User: How does this starting nanobody sit on its target, an archaeal KH domain-containing protein?

Target: MKAPICNVCLKSDVLCSKCEEKLENGEISELEIEVSRTLKDLSSEYGSLRDSEILHVYDTENVVIIVTAEGDGAKVVGRSGEIVKKVAEEIDKSIRVVERSKDDRDVIKGLLSPAEVQSINTVFSPEGEYKKVVVSDEYEGKINLSEDEFEEIIEEITGTKYELSFE

Starting nanobody: QVQLVESGGGLVQPGGSLRLSCAASGFDLGFYVDNWVRQPPGKGLEWVSGIYSVGGFTTYADSVEGRFTIIRDNDKKMVYLQMTSLKTEDTAVYYCARYDLFNPGGGRRHEGQGTQVTVSS

Expert: All structures and outcomes here are computed, and none has been checked by experiment. Numbering runs sequentially along each chain, with no antibody scheme.

In the binder's CDR2 loop, Y52 and F57 rest against target V77 and V97. In CDR1, F31 meets target V63 and R96, while binder V33, N35 and W47 line the target's R79–G81 loop. CDR3 reaches target V84, K85 and D92–S94.

User: If we introduce F57R, should we expect improvement?

Expert: No, expect a decline. Binder F57 covers target G73, A74, V77, V97 and E99, whereas arginine cannot be placed reliably. This largely nonpolar patch probably suits a ring better than a flexible, charged chain.

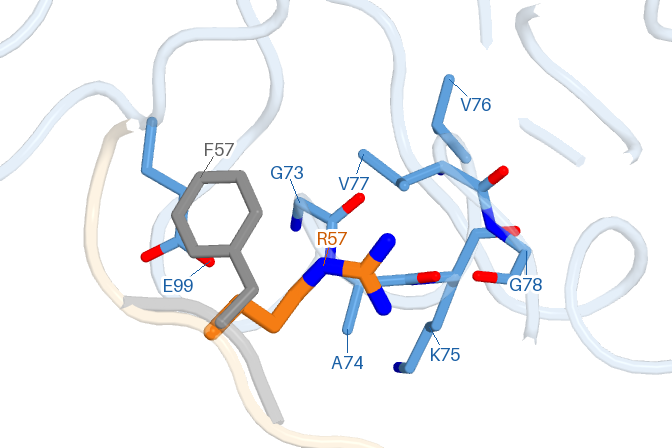
F57R laid onto the earlier pose, with the old side chain gray, the new one orange and target residues, including A74, V77 and E99, blue. Only one of the repeated predictions is pictured each time, with dashes for its possible hydrogen bonds; only those that persist from model to model count as bonds in the text.

User: Does F102L, in CDR3, outperform the running best?

Expert: No, predicted performance is on par. Both residues hydrogen-bond to target S94 through their backbone, which needs no particular side chain.

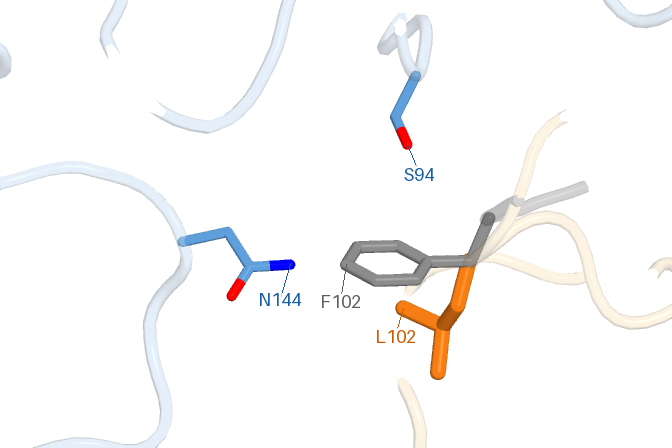
F102L beside target S94 and N144.

User: Is the effect of V54T, in CDR2, positive, negative or null?

Expert: Null, as modelled. Valine touches target G110 and S113. Threonine is similar in size, but its placement is uncertain, so contacts cannot explain the tie.

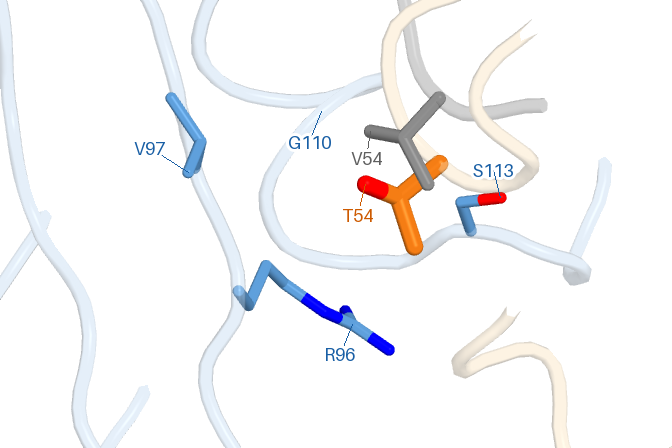
V54T near target R96, G110 and S113.

User: Would Y52R improve the binder?

Expert: No, expect a decline, leaving the starting design as the running best. Binder Y52 lies against target V77 and V97 and hydrogen-bonds to the V97 backbone. Arginine has no well-defined position and probably cannot supply that combination.

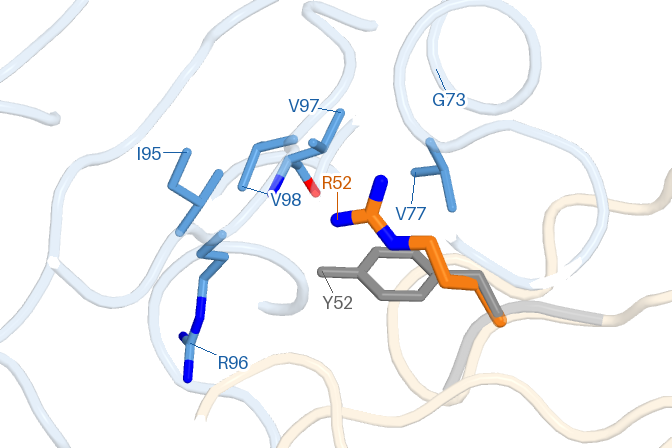
Y52R laid onto the earlier pose, near target V77, R96 and V97.

User: Does the F57W variant beat the running best?

Expert: Yes, it is predicted to bind better, and it carries forward. Tryptophan keeps phenylalanine's contacts and adds target V98, although binder P104 loses target K93. The larger ring plausibly covers the patch more fully.

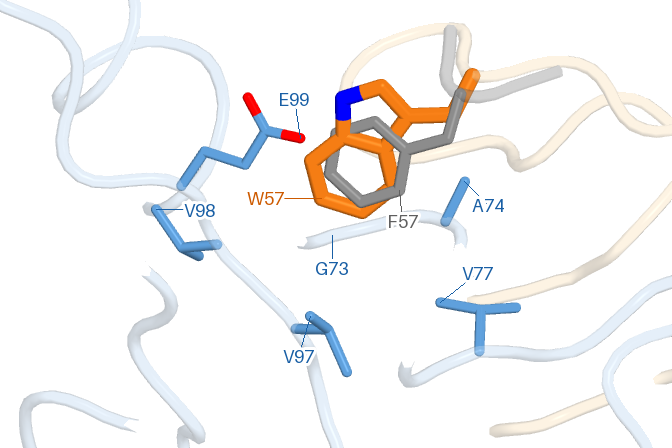
F57W among target A74, V77, V97 and V98.

User: What effect does F27D, in CDR1, have on affinity?

Expert: Essentially none is predicted, so F27 stays. Neither residue keeps steady contact with the target, which may explain the tolerance. Elsewhere, binder V33 picks up contact with target G81.

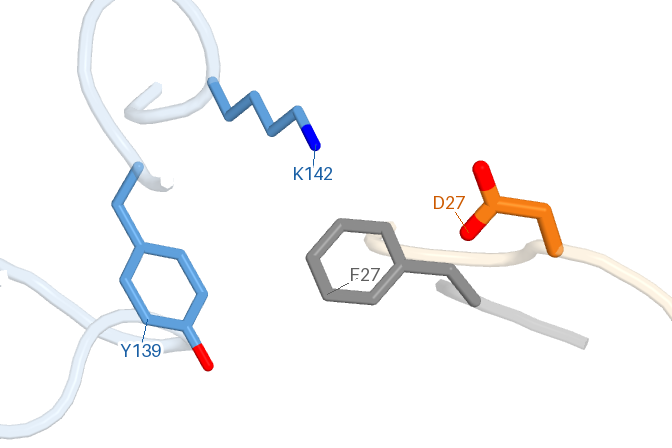
F27D with target Y139 and K142.

User: Should we expect a gain from F102N?

Expert: Yes, improvement is expected, and N102 joins the running best. The backbone bond to target S94 persists, a contact F102 makes with target N144 in the current model disappears, and binder L29 gains target Y139. Since leucine ties, polarity may matter more than removing the ring, though no new bond confirms this.

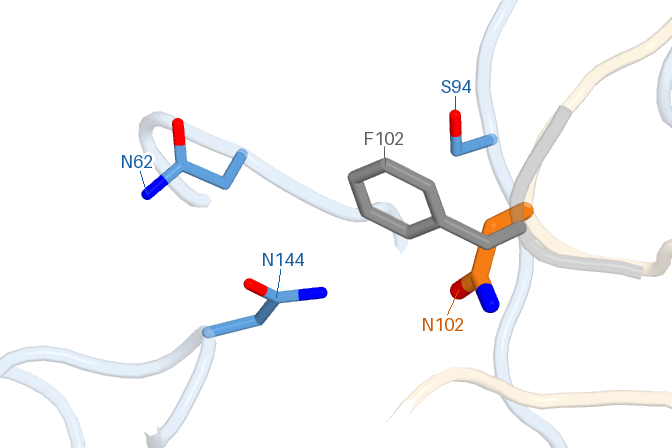
F102N near target N62, S94 and N144.

User: Does N103P, next along CDR3, outperform that design?

Expert: No, it is modelled as on par and is not kept. Either residue only grazes target S94. Binder G105 gains a backbone-to-backbone hydrogen bond with target K93, while binder V54 and W57 lose target S113 and V98 respectively, so the changes may cancel.

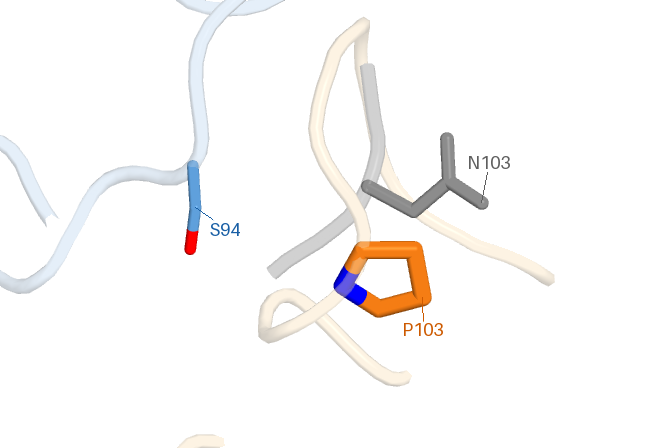
N103P beside target S94.

User: Is F31D positive, negative or null for affinity?

Expert: Positive in the prediction, and it carries forward. Phenylalanine leans on target R96, whereas aspartate forms a salt bridge with it. Binder Y99 also gains target G81. The charge pairing probably helps outweigh binder L29 losing target P114 and Y139.

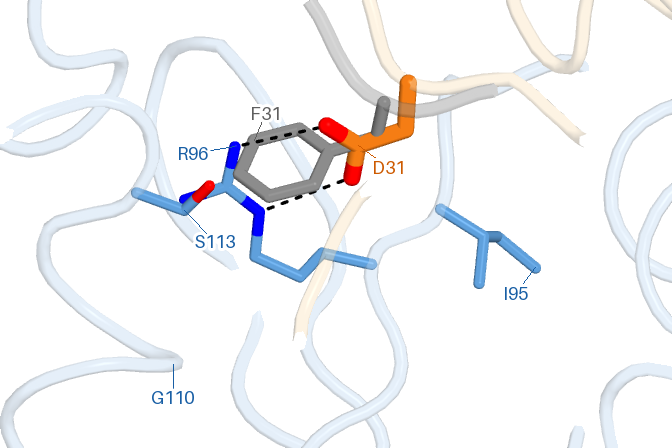
F31D near target I95 and R96.

User: If we introduce V54L, should binding improve?

Expert: No, expect a decline. Valine now touches target R96, G110 and S113, and leucine loses S113. Binder W47 gains target S80, but Y99 loses target G81. Given that threonine is tolerated, the site seems to prefer a compact side chain branched near the backbone.

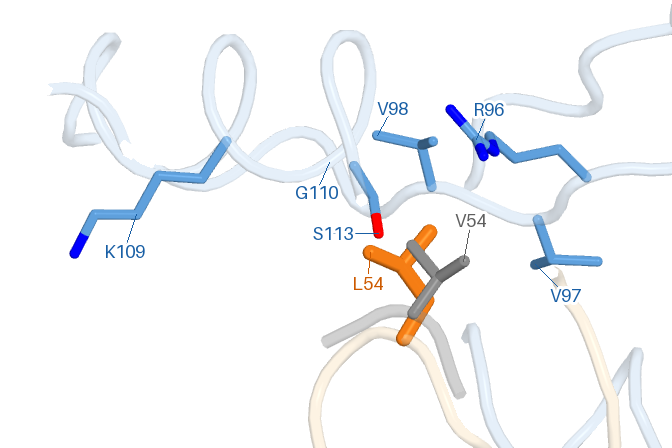
V54L among target R96, G110 and S113.

User: Is T59V, just past CDR2, better than the running best?

Expert: No, computed performance is about the same, so T59 stays. Valine keeps the contact with target R79 but lacks the hydroxyl that bonds to its backbone. That bond apparently adds little.

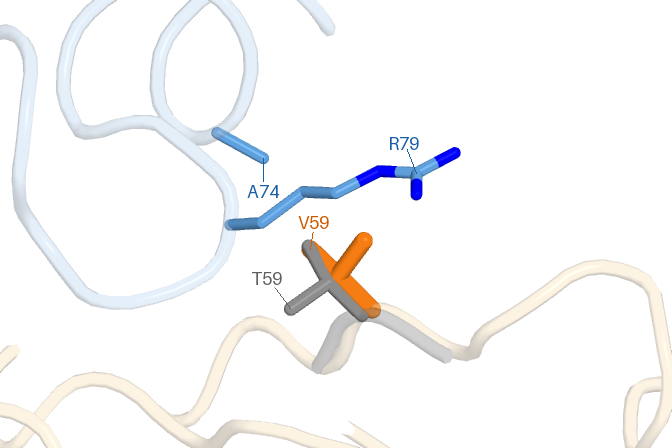
T59V beside target A74 and R79.

User: Which way does Y52N move affinity, if at all?

Expert: The predicted effect is strongly negative. Asparagine only brushes target V77 and loses both the packing and the hydrogen bond at V97, probably because it is too short. New contacts from binder L29 to target K142 and binder W57 to target E99 do not compensate.

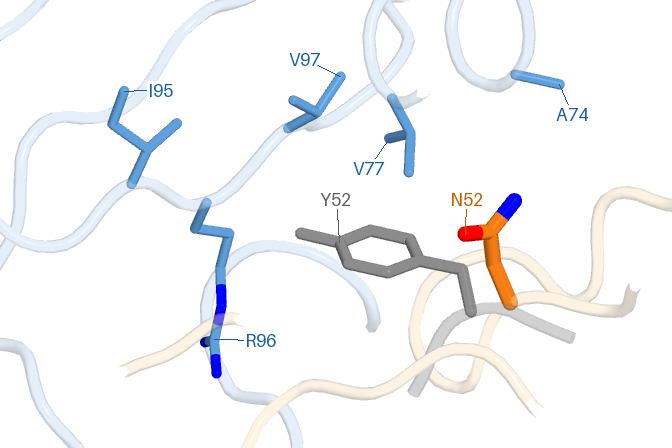
Y52N near target V77 and V97.

User: Would G50W, at the start of CDR2, improve the binder?

Expert: Yes, improvement is expected, making this the running best. Glycine hardly reaches target R79, while tryptophan spans A74, V77, G78, R79 and S80, apparently filling empty space. Binder N35 gains a hydrogen bond to target S80, and L29 regains target P114 and K142. Binder T59 loses its bond to target R79, and Y99 its contact with target G81.

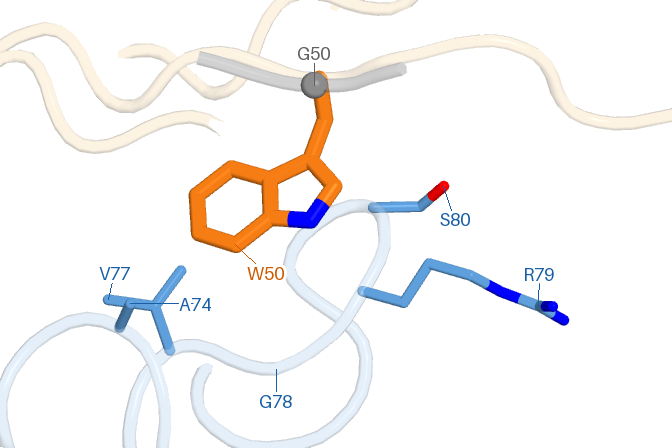
G50W with target A74, V77, G78, R79 and S80.

User: Does D31E outperform the running best?

Expert: No, it is predicted to underperform badly. Glutamate keeps the salt bridge to target R96 and adds packing against it, so the contacts do not explain the drop. The longer chain may pair with more strain.

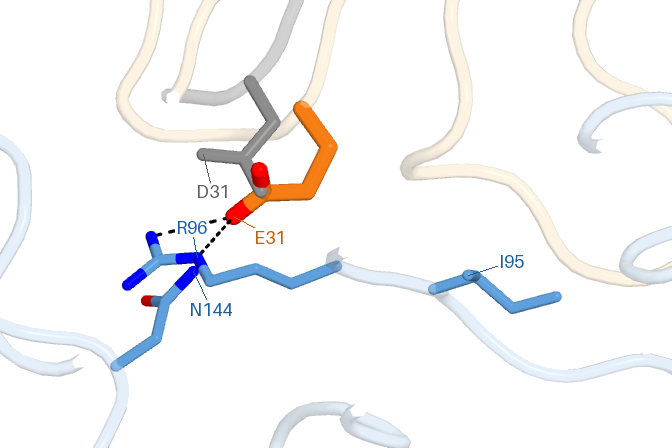
D31E near target I95, R96 and N144.

User: Is the effect of V33Y positive, negative or null?

Expert: Strongly negative, as modelled. Valine sits against target S80 and G81. Tyrosine adds hydrogen bonds to both backbones and reaches target V77, but binder W57 loses target A74. Its bulk may disturb neighbouring packing despite the extra contacts.

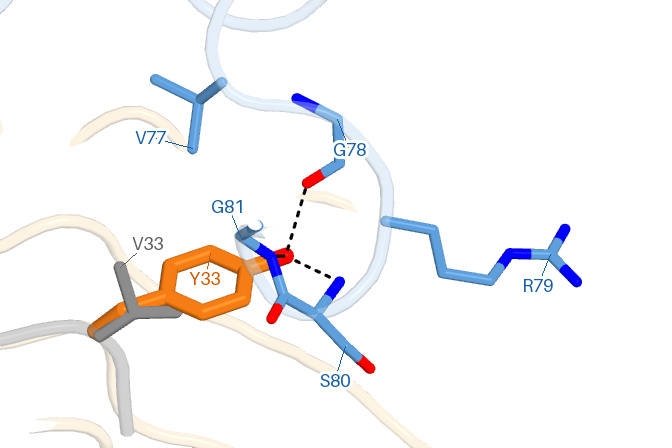
V33Y beside target V77, S80 and G81.

User: Should we expect improvement from Y52M?

Expert: No, expect a large decline. Methionine merely skims target V77 and gives up V97, although binder W57 gains a hydrogen bond to target E99. Hydrophobicity alone seems unable to replace tyrosine's rigid ring and hydroxyl.

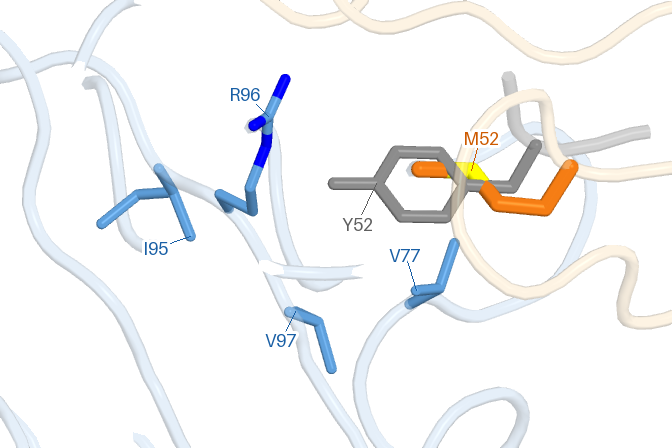
Y52M near target V77, I95 and V97.

User: Which design is best overall?

Expert: The F31D/G50W/F57W/F102N variant, which has a confidently modelled interface and is predicted to bind far better than the start.

Final nanobody: QVQLVESGGGLVQPGGSLRLSCAASGFDLGDYVDNWVRQPPGKGLEWVSWIYSVGGWTTYADSVEGRFTIIRDNDKKMVYLQMTSLKTEDTAVYYCARYDLNNPGGGRRHEGQGTQVTVSS

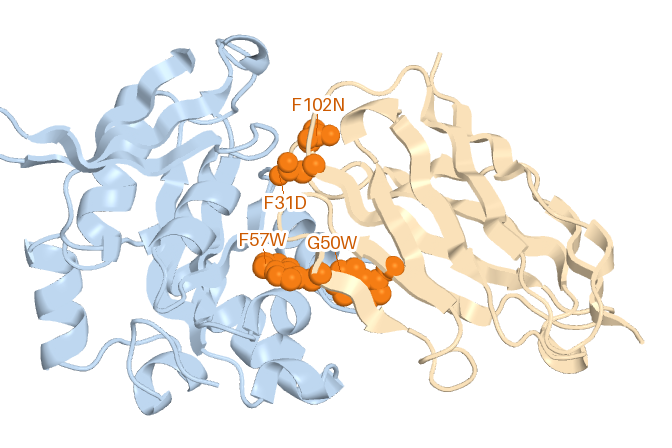
The final complex, with the target pale blue, the binder pale orange and the side chains of F31D/G50W/F57W/F102N as orange spheres.

User: What does this target want from a binder?

Expert: The predictions favor an aromatic core of binder W50, Y52 and W57 around target V77, with Y52 bonding to the target's V97 backbone. Around it, they favor aspartate at binder position 31 to pair with target R96, compact residues at 33 and 54, and asparagine at 102, whose backbone bonds to target S94.

They disfavor arginine at 57, arginine, asparagine or methionine at 52, and longer replacements for D31, V33 or V54. Extra bulk appears to help only where there is room, as at 50 and 57.